Target, a putative pre-16S rRNA nuclease from the Parcubacteria group: MKYLGIDYGEKKVGLAIGDLETRIASPYKILINNKGLLEKIKDICVKEEISKIVVGLPLTLKSSTSKQTRSVLNFIEKLKKATYLEIIEQDERLSSVYAKSLLKEMKVKHMDDDVAAMIILQSYLDEM

Starting binder, a nanobody numbered sequentially along its chain: QVQLQESGGGLVQAGGSLRLSCAASGGTSSILIVGWFRQAPGKEREFVAASILQVDRSYYADSVRGRFTISRDNAKNTVYLEMNSLKPEDTAVYYCAALRRLTFLFPLPEDYDFWGQGTQVTVSS

The predicted pose of the binder on its target:
């Protein structure tokens, strides 16, 4: 069974694919966040036979609903309708949004979006 | 148990180059991230570079980007830090470290599972 990991951003969306049997996630693709995004994700889910989607939520924590968190939640709602797949919200302290901010403060180059999606999906697979 | 051994440190003139090695032994197939850190006298250990081994992606501190490169030899279970255009401010003890998990926190030394003993790099003007 294959799972899709998603790092959702305003301009780009990172994708990773993992196999439940091996429990290994790998970077898959970076998509432009435009009007065709959901259709492209749908097509990937059919082509790759994806059975579950894991989406990273910004870590800025639950009690604070940032604009970015609301944007991701809105995306998740649309994604549920487009794919009819189970969607796991990976609500981690170390979401790609938080990690990008931390890396910027530490003066480390911005992480690739597909690698960020891989880390998100791998974290979910390790918890199972 | 994973063990890490750094080598290749020494004295070099400013503008010169040096290659550090980090040889790993004991359960090396479980290592997912290798990081390089450095510590100058009286300072905190600081991040230099890291490689996510599965996907051959590397990340560098701004202070070394464009001058330092991580490479590796899987047959020897060895990761290298190739240091070019060295400056006196690069003088430090260099440590390699390993993580057995993927994490966004790879620039933070406290998250690393295993550490080498360090190798001295001295850059003279």
């Amino acid at each position: 069974m294959k799972y899709l990991g998603i790092d959702y951003g305003e301009k780009k969306v990172g994708l990773a694919i993992g196999d439940l049997e091996t429990r290994i996630a790998s970077p898959y693709k970076i998509l432009i966040n435009n009007k065709g995004l959901l259709e492209k994700i749908k097509d990937i889910c059919v082509k790759e036979e994806i059975s579950k989607i894991v989406v990273g939520l910004p870590l800025t924590l639950k009690s604070s609903t940032s604009k970015q968190t609301r944007s991701v939640l809105n995306f998740i709602e649309k994604l549920k309708k487009a794919t009819y797949l189970e969607i796991i919200e990976q609500d981690e302290r170390l979401s790609s949004v938080y990690a990008k901010s931390l890396l910027k403060e530490m003066k480390v180059k911005h992480m690739d979006d597909d690698v960020a999606a891989m880390i998100i999906l791998q974290s979910y697979l390790d918890e199972m | 148990q994973v063990q890490l051994q750094e080598s290749g440190g020494g004295l070099v003139q400013a503008g010169g180059s040096l290659r550090l090695s980090c040889a790993a032994s004991g359960g090396t197939s479980s290592i997912l991230i290798v990081g390089w850190f450095r510590q100058a006298p009286g300072k905190e250990r600081e991040f230099v570079a890291a490689s996510i081994l599965q996907v051959d992606r590397s990340y560098y501190a701004d202070s070394v980007r464009g001058r330092f490169t991580i490479s590796r030899d899987n047959a020897k279970n060895t990761v290298y830090l190739e240091m070019n255009s060295l400056k006196p401010e690069d003088t430090a003890v260099y440590y390699c470290a390993a993580l057995r998990r993927l994490t966004f926190l790879f620039p933070l030394p406290e998250d690393y599972d295993f550490w080498g003993q360090g190798t001295q790099v001295t850059v003279s003007s």

The site is a largely hydrophobic helical face, flanked by a strand and a loop. The binder's CDR3 lies against target A99, L103, M106, M118 and I119, while CDR2 reaches target P27 on the strand and the acidic pair D112 and D114. All structures and binding effects here are computed, and none has been measured. Each design is compared with its parent, the best sequence up to that point.

We begin with Y59V+L102F+F104Y+L108F. Binder Y59 hydrogen-bonds to target D112, L102 rests on target M118 and Q122, F104 sits among target A99, M111, A116, I119 and I120, and L108 has no steady contact. Predicted binding deteriorates sharply, and no reliable pose emerges. Losing the Y59 hydroxyl or pushing a new one into the greasy F104 pocket could each be costly.

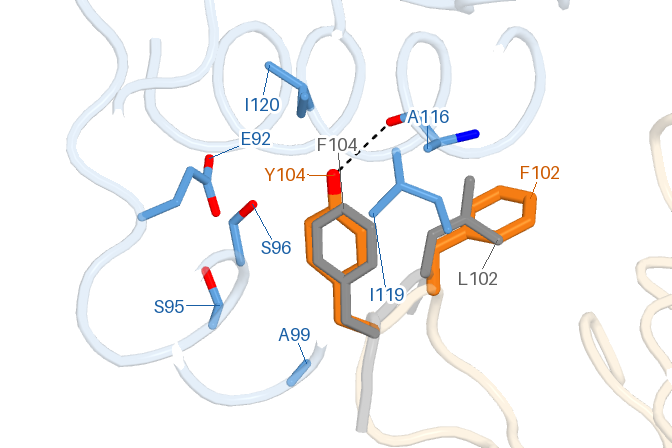
F104Y and L102F near target A99, A116, I119 and I120, with old side chains gray, new ones orange and target residues blue. Each close-up shows one of several predicted models, with close polar atoms joined by dashes; only those that persist from model to model count as bonds in the text.

D56G removes a CDR2 carboxylate that makes no lasting contact. The model flags it as probably indistinguishable from the parent. The glycine makes no contact either, and the edit is not kept.

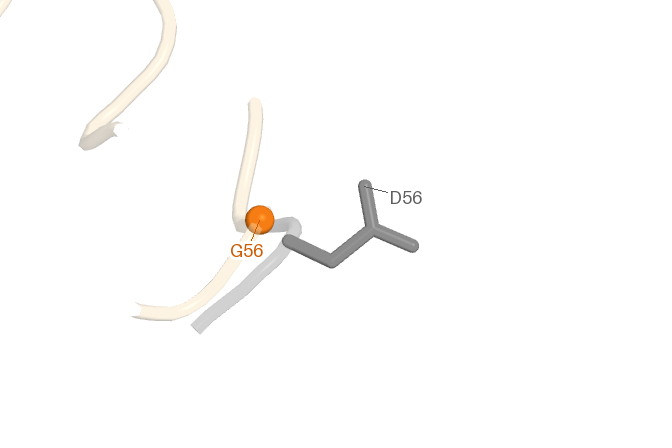
D56G, with no target residue close enough to draw.

I52F+T103S+F104V+L105G alters the pocket-filling F104 and the unengaged L105, along with I52, which grazes target V115 and M118, and T103, which grazes target I119. Predicted affinity decreases steeply, with no dependable pose. Stripping two large hydrophobes from CDR3 is a plausible cause, though the edits cannot be separated.

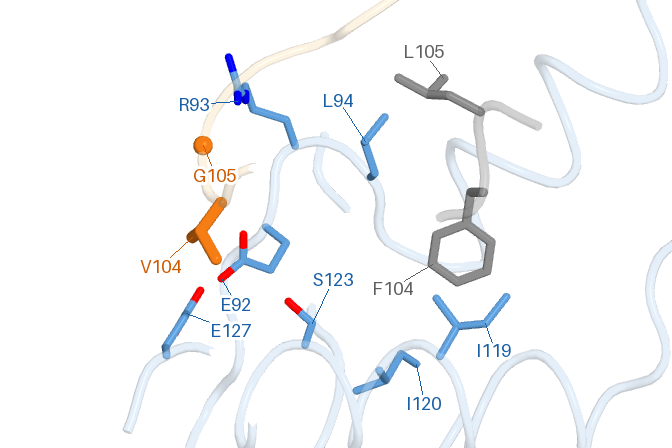
F104V and L105G laid onto the parent's pose, near target L94, I119 and I120.

In D56G+S58T+T103S+P107F, the only substantial contact at stake is that of binder P107 with target L103 and M106. With these edits, the model gives tighter binding, and this becomes the parent. F107 keeps the proline's partners and adds target L102, while binder I52 settles on target M118 and binder L102 on target I119. G56 and T58 stay clear of the target, and S103 still only grazes it. An aromatic ring covering more of the hydrophobic helix is the likeliest explanation, but P107F is not tested alone.

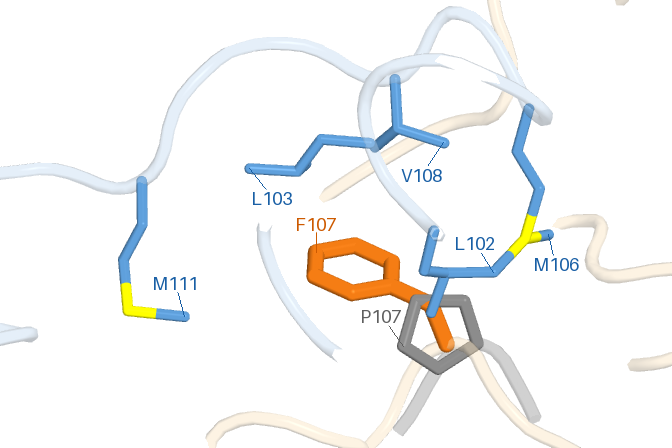
P107F beside target L102, L103, M106, V108 and M111.

S29F+G56D+R101K+F104T changes three positions with no steady contact, plus F104 in its pocket. The target is expected to find this a much looser partner. T104 hydrogen-bonds to the backbone of target R93 and keeps M111 and I119, but gives up the rest of the pocket, and binder I52 leaves target M118. The new hydrogen bond seems a poor trade for a buried ring, although the other edits may contribute.

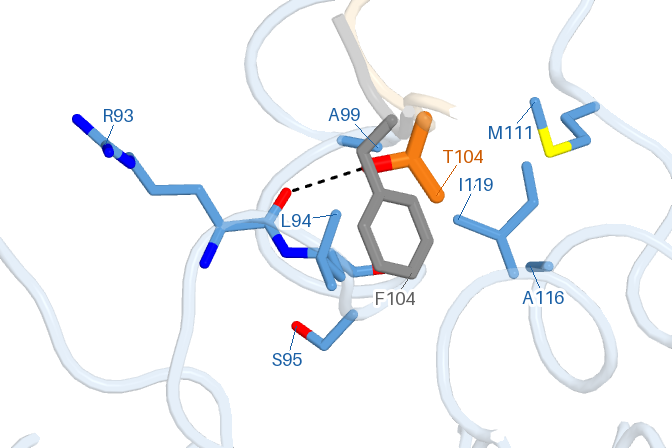
F104T near target R93, A99, M111, A116 and I119.

S29F+R101K+F104T+L105G repeats three of those edits and also removes L105, which brushes target A99. Binding is computed to deteriorate badly, and the pose becomes uncertain. Again, the loss of hydrophobic bulk in CDR3 is the natural suspect.

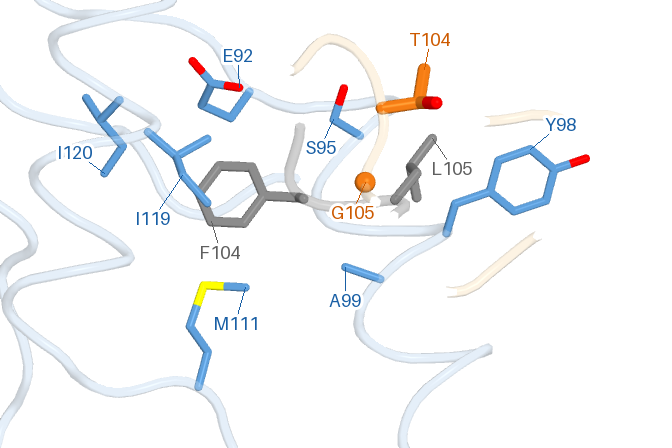
F104T and L105G laid onto the parent's pose, near target Y98, A99, M111 and I119.

S103K replaces a CDR3 serine that only skims target I119. It comes out as probably tighter than the parent and is carried forward. The lysine itself makes just a glancing contact with target D126, but the whole pose shifts. Binder L32 gains target S26 and M118, and I52 gains target P27, while I52 and V55 leave target M118 and F47 leaves target V108. F104 now lies on target Y98 and A99, and R101 forms a salt bridge with target D126. Attraction to that acidic end of the helix may favor the new placement, so the benefit looks mostly indirect.

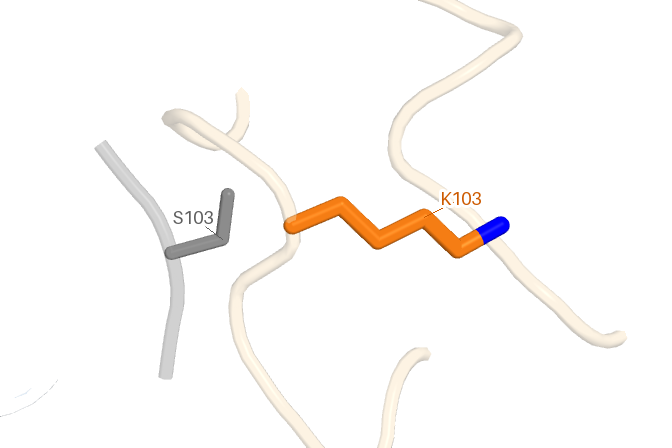
S103K, with the old binder laid onto the new pose and no target residue close enough to draw.

F104T by itself takes the ring off target Y98 and A99. The variant's predicted affinity decreases. Threonine keeps only Y98, and a new contact between binder L105 and target L102 does not make up the difference. Even in this pose, the position appears to benefit from a broad nonpolar surface.

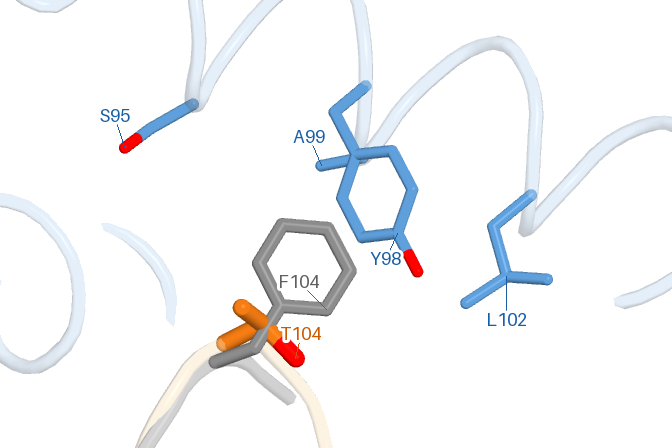
F104T beside target S95, Y98, A99 and L102.

R101K changes the arginine that pairs with target D126, lies on I24 and hydrogen-bonds to the backbone of R23. Here the model shows steady binding, and the parent stays. Lysine loses the backbone bond but retains I24 and the salt bridge, and also touches target Q122. A positive charge on a long side chain seems to be enough.

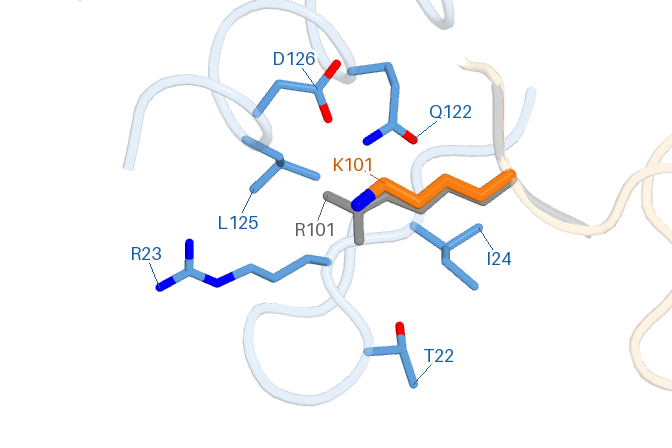
R101K among target R23, I24, Q122 and D126.

L32A+L102F+F104Y+F106Y edits a spread of hydrophobic contacts: binder L32 on target S26 and M118, L102 on M118, I119 and Q122, F104 on Y98 and A99, and F106 on M111 and V115. The target is predicted to find this a far looser partner, with no convincing pose. Lost packing, extra bulk and hydroxyls against nonpolar surface are all possible causes.

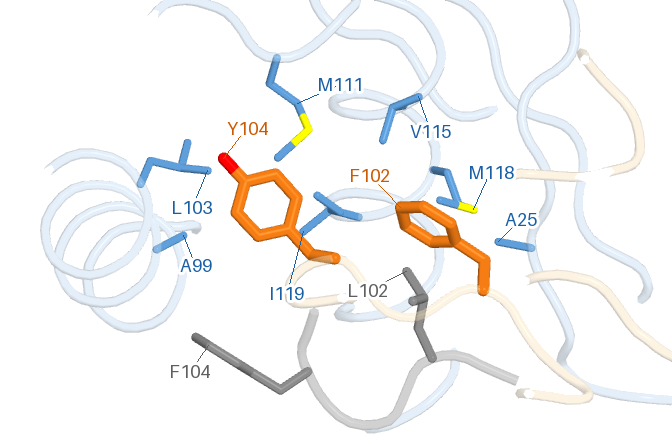
F104Y and L102F laid onto the parent's pose, near target A99, V115, M118 and I119.

L32I+I52V+V55N+F106Y revisits L32 and F106, and adds I52, which contacts target P27 and V115, and V55, which also rests on P27. Modelled binding deteriorates greatly, and no pose is trustworthy. The edits look mild, but together they probably loosen the nonpolar cover over the strand and the adjoining helix.

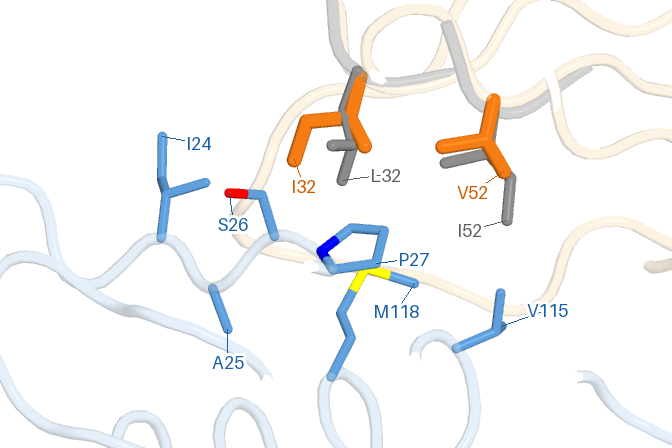
L32I and I52V laid onto the parent's pose, near target S26, P27, V115 and M118.

R100S+R101K+F104S+L105G acts on CDR3, where R100 grazes target I24, R101 pairs with D126, F104 covers Y98 and A99, and L105 now contacts I119. It is flagged as probably much looser, without a settled pose. Since R101K is tolerated alone, suspicion falls mainly on the two lost hydrophobes.

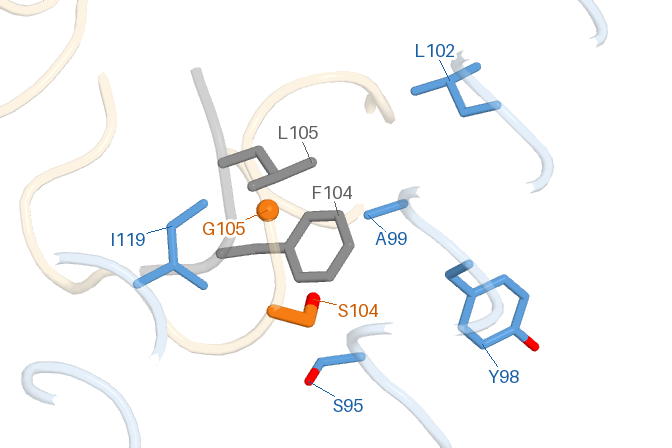
F104S and L105G near target Y98, A99, L102 and I119.

L99Q changes a leucine at the base of CDR3 that has no steady contact with the target. Predicted affinity decreases drastically, and the model cannot place the binder with confidence. The contacts do not explain this. Perhaps the leucine supports the loop's shape from within the nanobody.

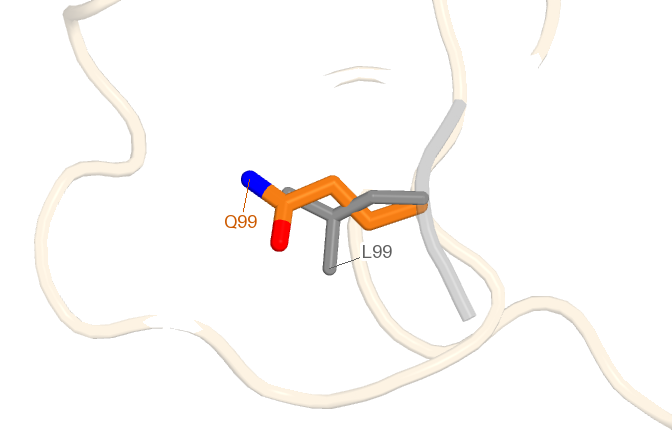
L99Q laid onto the parent's pose, with no target residue close enough to draw.

Y59D+R100I+F106T+F107L replaces the lightly engaged R100 and three aromatics. Y59 lies on target V108 and M111 and hydrogen-bonds to D112, F106 covers M111 and V115, and F107 spans target L102, L103, M106, V108 and M111. The calculation gives far looser binding and no reliable pose. Every one of these rings touches M111, so that patch is probably left poorly covered, and D59 would also put a negative charge beside target D112.

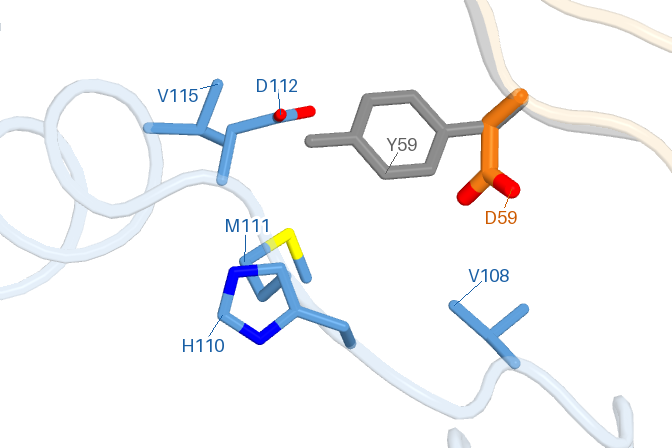
Y59D laid onto the parent's pose, near target V108, M111, D112 and V115.

L102Y enlarges the binder leucine seated on target M118, I119 and Q122. The target is expected to find this a much looser partner. Tyrosine touches the same residues, but the pose moves. Binder L32 loses target S26 and M118, and I52 loses P27, while F47 regains target V108, D62 makes a backbone hydrogen bond with K107, and F104 reaches S96. The ring seems too large for this seat and may lever the binder off the strand. That would also fit the poor predictions for both designs containing L102F.

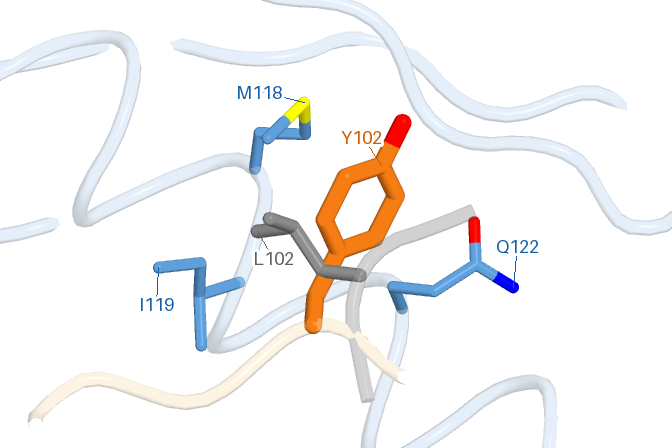
L102Y against target M118, I119 and Q122.

L105G alone removes the side chain lying on target I119. Predicted binding deteriorates severely, leaving no dependable pose. Glycine both gives up that packing and makes the loop more flexible, and either could matter. This edit may account for much of the loss in the earlier combinations that include it.

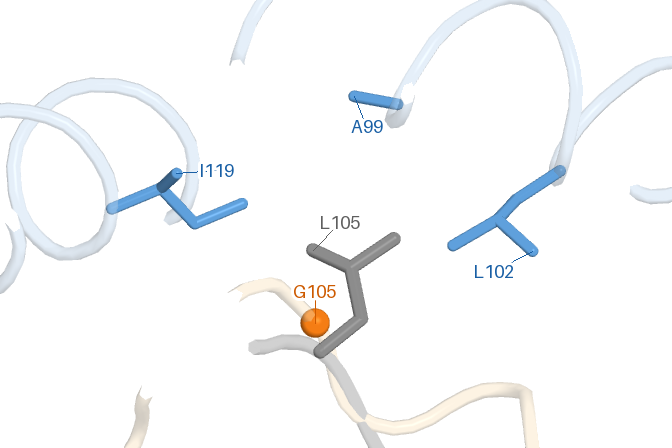
L105G near target A99, L102 and I119.

V55N+R57K+R101D+L105F involves V55 on target P27, L105 on I119, and two salt bridges, R57 to target D114 and R101 to target D126. It is flagged as probably far looser, again with an uncertain pose. Placing an aspartate opposite D126 is the clearest liability, though no single edit can be blamed.

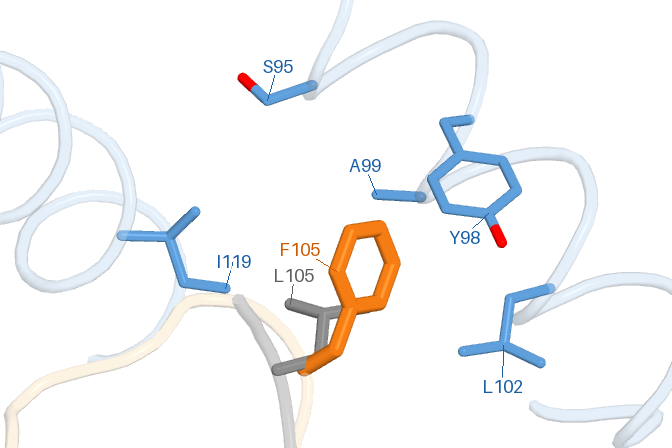
L105F laid onto the parent's pose, near target Y98, A99, L102 and I119.

Y59M+R101F+K103L+F106Y changes the partner of target D112, both basic residues near target D126, and the ring on target M111 and V115. Predicted affinity decreases sharply, and no pose is convincing. Nonpolar replacements at 59, 101 and 103 cannot supply hydrogen bonds or countercharge to those aspartates, which is a likely reason.

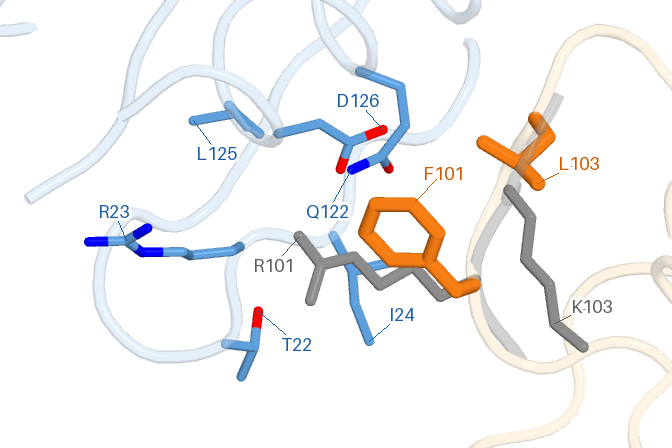
R101F and K103L laid onto the parent's pose, near target R23, I24, Q122 and D126.

The best design overall is the parent established by S103K, which differs from the start by D56G+S58T+T103K+P107F. It has a confidently modelled interface and is predicted to bind far better than the starting nanobody.

Its sequence is: QVQLQESGGGLVQAGGSLRLSCAASGGTSSILIVGWFRQAPGKEREFVAASILQVGRTYYADSVRGRFTISRDNAKNTVYLEMNSLKPEDTAVYYCAALRRLKFLFFLPEDYDFWGQGTQVTVSS

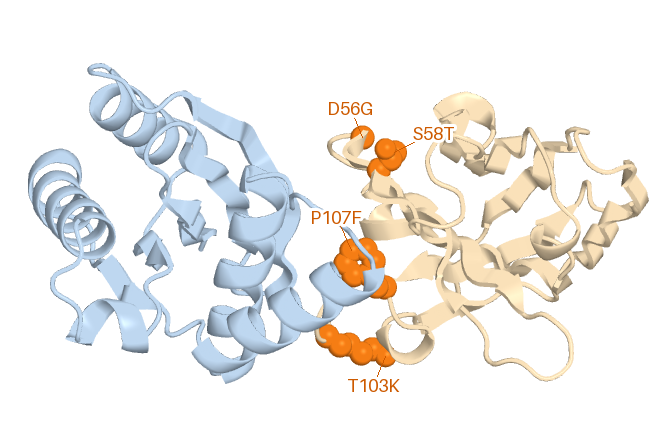
The final complex, with the target pale blue, the binder pale orange and side chains that differ from the start as orange spheres.

What the predictions favor against this target is a hydrophobic CDR3 with polar anchors on either side. Binder 102 suits a leucine on target M118 and I119, 104 a phenylalanine on Y98 and A99, and 105 a leucine on I119. F106 and F107 cover the surface around target M111, and L32, I52 and V55 extend the nonpolar contact to the strand, although these are only tested in combinations. On one flank, the models favor arginine or lysine at 101 and lysine at 103, toward target D126. On the other, they keep R57 paired with target D114 and Y59 bonded to D112, while position 56 appears to matter little. The predictions argue against an aromatic at 102, a small polar residue at 104, glycine at 105 and, less directly, acidic residues facing the target's aspartates. They also favor keeping binder L99, even though it makes no steady contact with the target.